The target is an S24/S26 family peptidase from Aureispira, possibly a single domain of it.

Target sequence: MNNLAFYIQGNSMAPTISNGDMVICRELEPFESIEENELYAIITTSGIVMVKRIQKVRRNGNSQIIQLKLADDNQPEKSAFKIPTCNIRTLLKVEEKLTATA

Starting nanobody, numbered sequentially along the chain: QVKLEESGGGLVQAGGSLRLSCAASERNSNIAFMAWFRQAPGAEREFVAVIDWSGDRTYYADSVKGRFTISRDNAKVTVYLQMNNLKREDTAVYFCAVITRTPLYNGLVFNVYWGQGTQVTVSS

Modelled complex:
């Protein structure tokens, strides 16, 4: 069970998370379900780190998750985009935030 | 692995004071922050206070500003929480957290280590 933290830069997740906040996240267990409309940290296979709200989980015919619809809280309709799960290296649930700005 | 040992909790009357301590087992130049969180029965864990390990910057939740003071002793790798003018609403298990830098993803990723918690109970 790994707890990781990330600085938040920018206001994409405002007002939920502000620029300069730090989020503390927990890596999901292997069979843990993904909760729609909750905050997650995503590390992509290319090494991009982002924090988004998962609006929708898409499954194939075998109930395997194949795609996530992600959005920014400051513009949830306009920011929404889809990412295939094969492009995700690590998915973590956001559990805490704290203010730790420099 | 960083192991944390919290102490100083207990039962206190409203208006009283307690001082919590949290000692880290590892002398590690990668410590970026030490923080206190708390969890009341049936509630989600919430942020209380954080201190920057390389400077003197501190941040507090609004509910504790002016009453609680976080401080550190770098030589002992220890963080303290001085809690004054305690209220019933401060009753919770208090958890220490240590946040350490990593080289991963250009330093964007930090490790977090949690203590086991110490109970604070404010009566009346």
């Amino acid at each position: 069970m790994n707890n990781l933290a990330f600085y938040i830069q920018g206001n994409s997740m405002a007002p939920t998370i502000s620029n300069g906040d730090m989020v503390i996240c927990r890596e999901l267990e292997p069979f843990e379900s993904i909760e729609e409309n909750e905050l997650y940290a995503i590390i992509t296979t290319s090494g991009i780190v982002m924090v988004k709200r998962i609006q929708k989980v898409r499954r194939n015919g075998n109930s395997q998750i194949i795609q996530l619809k992600l959005a920014d809280d400051n513009q949830p309709e306009k920011s929404a985009f889809k990412i295939p799960t094969c492009n995700i290296r690590t998915l973590l649930k956001v559990e805490e935030k704290l203010t730790a700005t420099a | 692995q960083v192991k944390l040992e919290e102490s100083g909790g207990g039962l206190v009357q409203a208006g009283g004071s307690l001082r919590l301590s949290c000692a880290a087992s590892e002398r590690n130049s990668n410590i970026a922050f030490m923080a206190w969180f708390r969890q009341a029965p049936g509630a989600e864990r919430e942020f209380v206070a954080v201190i920057d390990w390389s400077g003197d910057r501190t941040y507090y939740a609004d509910s504790v500003k002016g009453r609680f003071t976080i401080s550190r002793d770098n030589a002992k790798v220890t963080v303290y929480l001085q809690m004054n003018n305690l209220k019933r609403e401060d009753t919770a298990v208090y958890f220490c957290a240590v946040i350490t830098r990593t080289p991963l993803y250009n330093g964007l990723v930090f490790n977090v280590y949690w203590g086991q918690g110490t109970q604070v109970t404010v009566s009346s």

All structures and binding outcomes here are computed predictions, and none has been measured experimentally.

## Variant 1: Y105L/V112Y

The double swap Y105L/V112Y appears highly detrimental to predicted binding. In the starting binder's CDR3, Y105 rests against target I43, G47 and V49 and hydrogen-bonds to R89. Binder V112 pairs its backbone with target N3 and nestles among N3, L4, A5 and I24. The variant cannot be placed reliably on the target, and neither swap can be blamed alone.

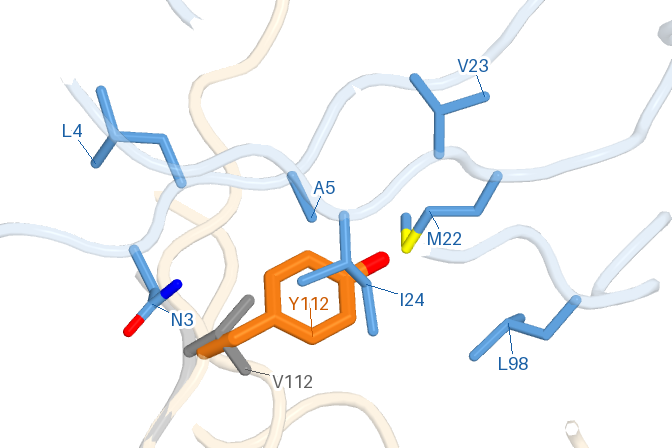
V112Y overlaid on the earlier pose near target N3, L4, A5 and I24, with the old side chain gray, the new one orange and target residues blue. The close-ups each come from a single predicted structure, whose polar contacts are dashed; the text follows the consensus of the predictions, so the two can differ.

## Variant 2: F33L

The binder is altered by F33L, and its predicted grip on the target tightens. In CDR1, the phenylalanine touches target Y7, M22 and A100, whereas leucine keeps only M22. Lost contacts do not explain a gain, though a smaller aliphatic side chain may sit more comfortably against the methionine. This becomes the best design so far.

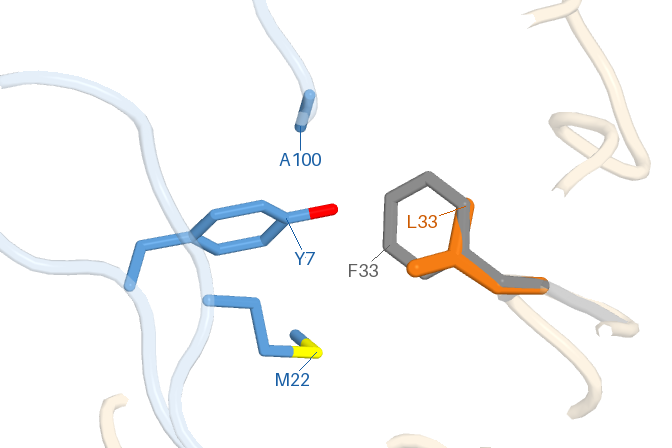
F33L with target Y7, M22 and A100.

## Variant 3: I99L

I'd call I99L a heavy loser for predicted binding. This CDR3 residue keeps its contact with target M22 and adds A5, so the contacts do not account for the decline. The two side chains are isomers, which suggests that isoleucine's branch next to the backbone matters for local shape. I99 stays.

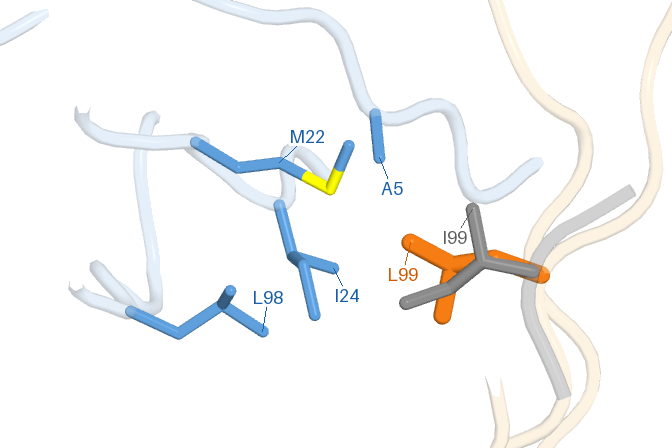
I99L with target A5, M22, I24 and L98.

## Variant 4: Y59W

Set against the best design so far, the Y59W variant is predicted to bind about equally well. In CDR2, the tyrosine lies along the target's tail from T99 to A102. Tryptophan gives up A102 but hydrogen-bonds to the backbone of A100, apparently an even trade. The swap is not kept.

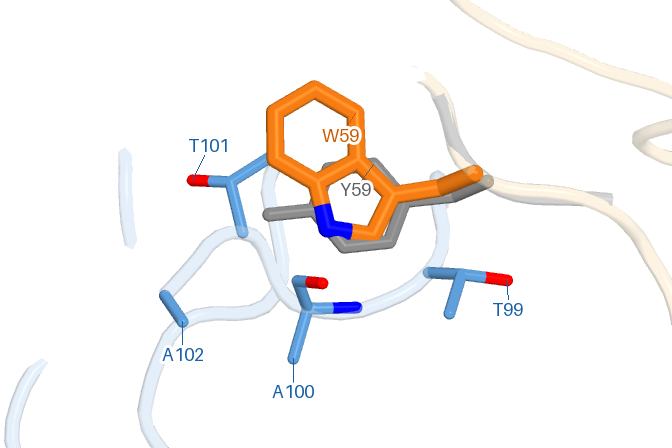
Y59W with target T99, A100, T101 and A102.

## Variant 5: L33F/Y105F

For the L33F/Y105F variant, the predicted affinity declines steeply. Binder F33 regains target Y7 and A100, restoring an arrangement that already fared less well. Binder F105 still meets target I43 and G47 and also touches V49 and R89, but has no hydroxyl to hydrogen-bond with R89. That loss may add to the cost of the reversal, although Y105F is not tested alone. Both swaps are dropped.

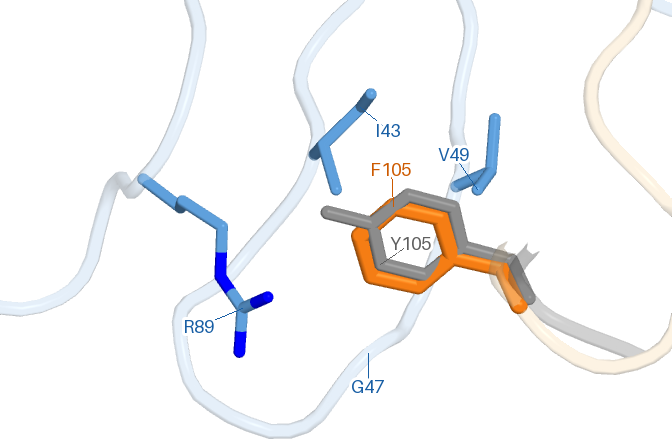
Y105F with target I43, G47, V49 and R89.

## Variant 6: F110Y

Here is the takeaway for F110Y: predicted binding holds steady. Either CDR3 residue makes a backbone hydrogen bond with target A5 and lies against A5, Y7 and M22. The shared ring seems to do the work, with the hydroxyl adding no evident benefit. F110 is retained.

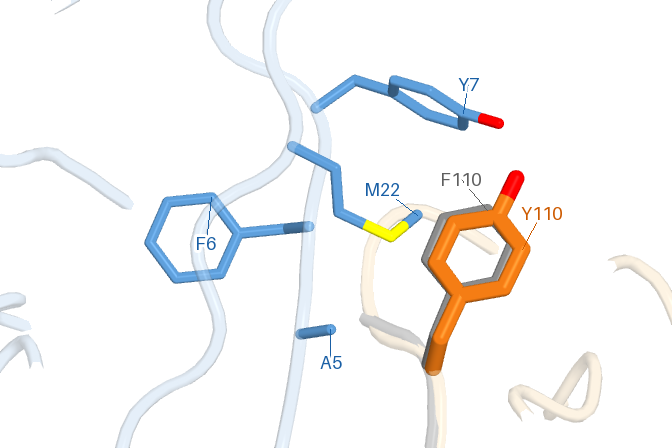
F110Y with target A5, F6, Y7 and M22.

## Variant 7: L108Y

L108Y appears strongly detrimental to modelled binding. The CDR3 leucine only grazes target A5, F6 and V49, but tyrosine finds no lasting contact at all, and binder Y105 loses its hydrogen bond to target R89. The larger ring may disturb how the loop settles against this hydrophobic surface. The swap is discarded.

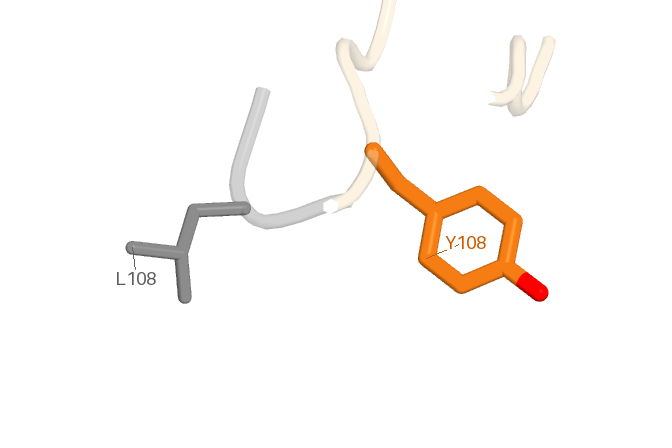
L108Y, with the old binder overlaid on the new pose and no target residue near enough to be drawn.

## Variant 8: A35G/V50I

The binder is altered by A35G/V50I, and its computed grip loosens. In CDR1, glycine loses the alanine's faint contact with target L98. In CDR2, V50 sits against the same leucine, which the larger isoleucine merely brushes. Binder W114 also loses contact with target E96. A poorer fit around L98 is a plausible cause, but the two swaps cannot be separated, and neither is kept.

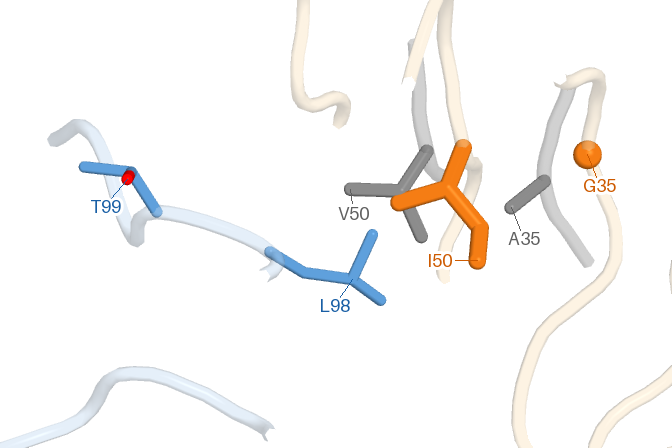
A35G/V50I with target L98 and T99.

## Variant 9: Y105P

I'd call Y105P a severe loser for predicted binding. The tyrosine's contacts with target I43 and G47 and its hydrogen bond to R89 give way to a complex with no dependable pose. Proline removes the aromatic ring and hydroxyl while constraining the CDR3 backbone, and any of these changes could contribute. Y105 remains.

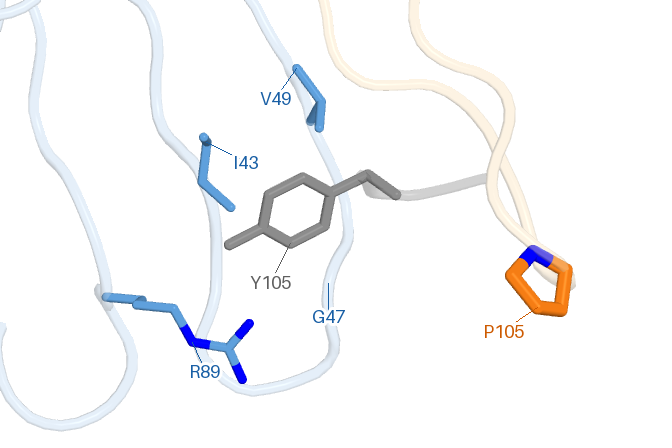
Y105P overlaid on the earlier pose near target I43, G47, V49 and R89.

## Variant 10: L108H

Compared with the best design so far, the L108H variant is expected to bind more weakly. Histidine keeps the leucine's light contacts with target A5 and F6 but loses V49. Together with the larger decline for tyrosine, this suggests that a ring bearing polar groups suits this nonpolar patch less well than an aliphatic chain. L108 stays.

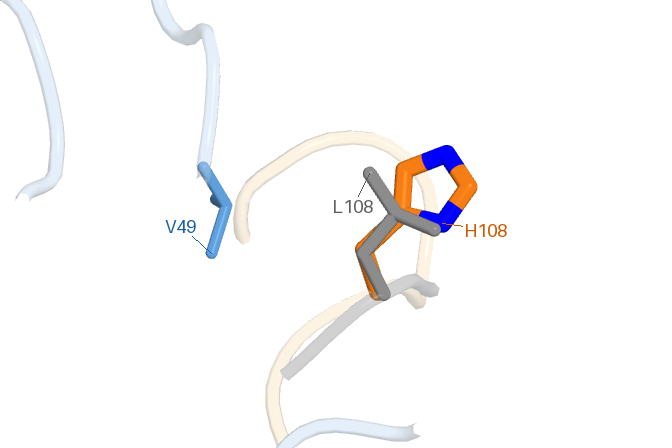
L108H with target V49.

## Variant 11: V112K

For the V112K variant, the predicted affinity falls sharply. Valine combines a backbone hydrogen bond to target N3 with close contacts to N3, L4, A5 and I24, whereas the lysine variant has no well-defined placement. A long, charged chain probably fits poorly where a compact, strand-favoring one lies against hydrophobic residues. The earlier decline involving V112Y is consistent with this, though it includes a second swap. V112 is retained.

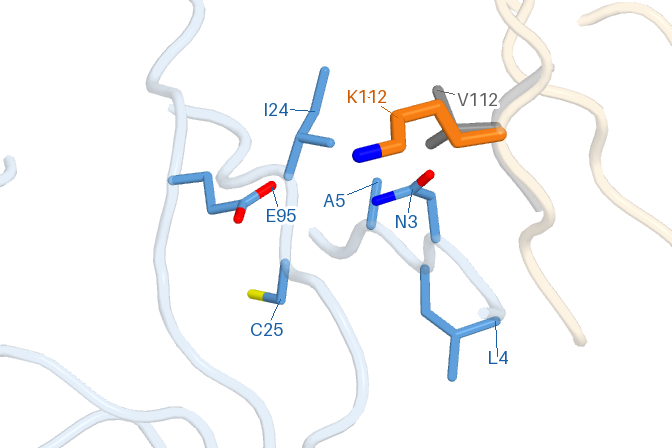
V112K overlaid on the earlier pose near target N3, L4, A5 and I24.

## Variant 12: V109I

The takeaway for V109I is that predicted binding stays about level. In CDR3, valine touches target L4, and isoleucine extends to F6 and V49 as well. Binder L108 also settles against target V49. The added hydrophobic contact brings no clear advantage, and the swap is not adopted.

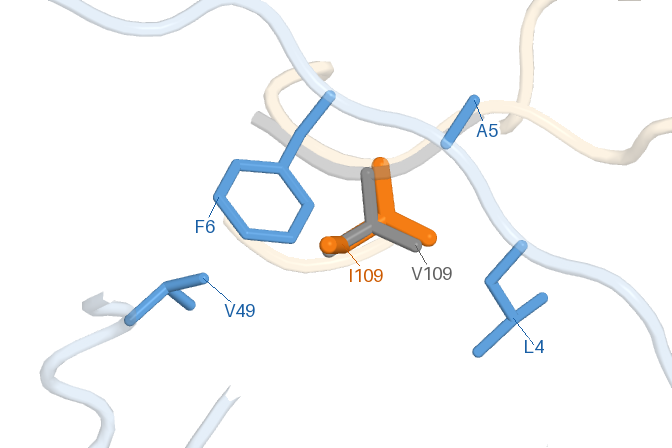
V109I with target L4, A5, F6 and V49.

## Variant 13: V109A

V109A appears beneficial to predicted binding. Alanine touches target F6 in place of L4, and neighboring contacts shift. Binder L108 closes onto target V49, binder Y105 leaves G47 and moves its hydrogen bond from R89 to T90, and binder V112 releases L4.

Isoleucine also gains the F6 and V49 contacts without improving, so these alone cannot explain the result. Removing the branched side chain may let CDR3 seat itself more favorably. V109A joins F33L in the best design so far.

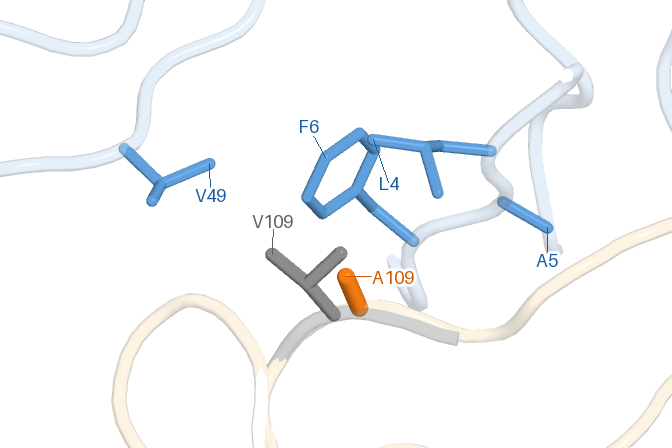
V109A with target L4, A5, F6 and V49.

## Variant 14: F110I

The binder is altered by F110I, and its modelled grip loosens greatly. Phenylalanine bonds to target A5 through its backbone and covers A5, Y7 and M22, but with isoleucine the binder has no reliable position. Since tyrosine is tolerated, the site seems to need a flat aromatic ring, with hydrophobicity alone being insufficient. F110 stays.

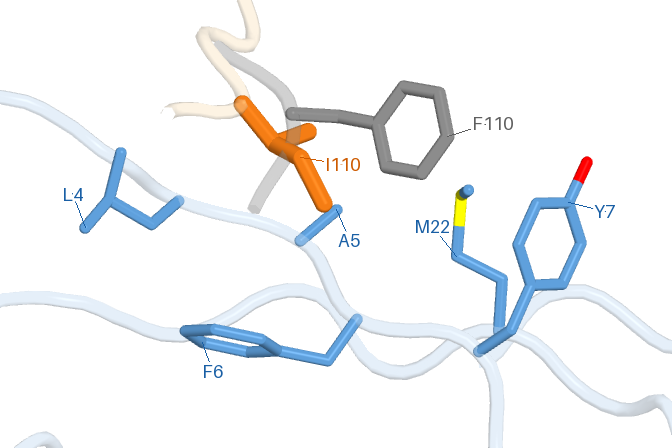
F110I overlaid on the earlier pose near target A5, F6, Y7 and M22.

## Variant 15: L104V

I'd call L104V a loser for predicted binding. The CDR3 leucine just reaches target L4, and the shorter valine makes no persistent contact. So light a contact may not explain the whole decline, and branching next to the backbone could also affect the loop. The swap is dropped.

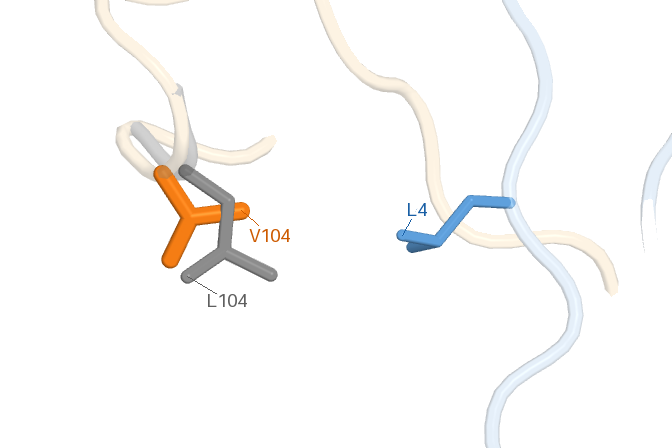
L104V with target L4.

## Variant 16: G55T/N111R

Against the best design so far, the G55T/N111R variant is predicted to bind more tightly. Position 55 in CDR2 has no sustained target contact with either residue. In CDR3, N111 skims target N3 and L4, and the longer arginine also brushes N2. Binder W114 gains a hydrogen bond to target N3, while binder Y105 loses its bond to T90 and binder V112 its contact with A5. Better engagement of the target's N-terminal strand may help, but neither swap is isolated. Both are carried forward.

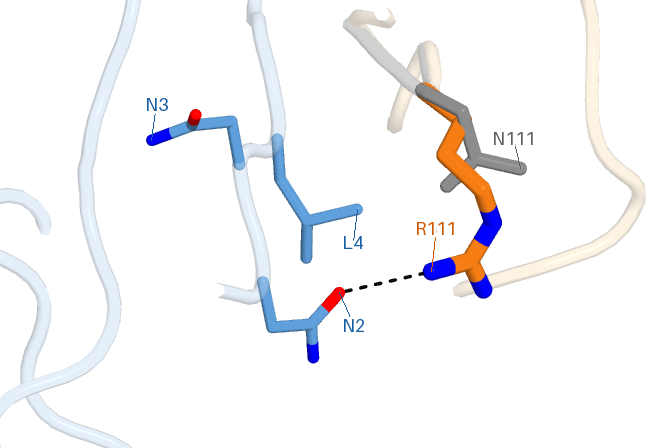
N111R with target N2, N3 and L4.

## The resulting design

The best design overall carries F33L/G55T/V109A/N111R. It has a confidently modelled interface and is predicted to bind far better than the starting nanobody.

Final sequence: QVKLEESGGGLVQAGGSLRLSCAASERNSNIALMAWFRQAPGAEREFVAVIDWSTDRTYYADSVKGRFTISRDNAKVTVYLQMNNLKREDTAVYFCAVITRTPLYNGLAFRVYWGQGTQVTVSS

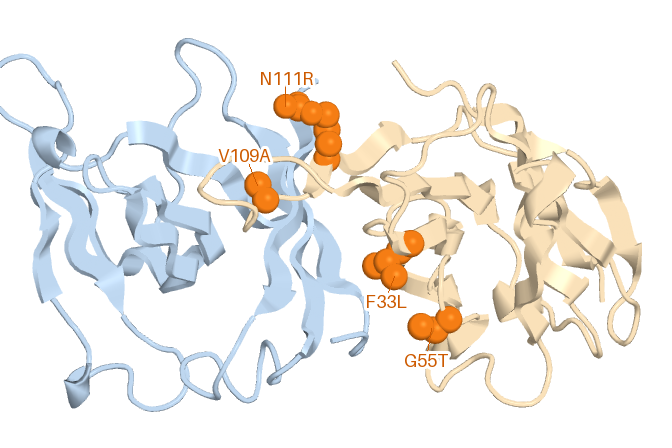
The whole final complex, with the target pale blue, the binder pale orange and side chains that differ from the start as orange spheres.

## What the target wants

The predictions favor a CDR3 that pairs with the target's N-terminal strand, with binder positions 110 and 112 making backbone hydrogen bonds to target A5 and N3. Position 110 is best aromatic, either phenylalanine or tyrosine, over target Y7 and M22. Position 112 is best left as a compact valine beside target I24. Around target M22, binder L33 and I99 are preferred to phenylalanine and leucine, respectively.

Elsewhere in CDR3, the predictions favor a small alanine at 109 against target F6, and leucines at 104 and 108. Binder Y105, against target I43, is worth preserving: every variant replacing it fares much worse, although only proline is tested alone. Its hydrogen bond is absent from the final design and so seems dispensable. Binder T55 and R111 are supported only as a pair.

Framework residues F37, F47 and W114 together cover target I24, E96 and L98, and binder R45 forms a salt bridge with E96. These contacts are present at both start and finish, but the positions are never varied. Binder position 59 accepts tyrosine or tryptophan along the target's tail.

The predictions argue against lysine at binder position 112, isoleucine at 110, tyrosine or histidine at 108, proline at 105, and the A35G/V50I pair near target L98. They also give little reason to add bulk merely to gain contacts, since both single swaps that improve predicted binding make a side chain smaller.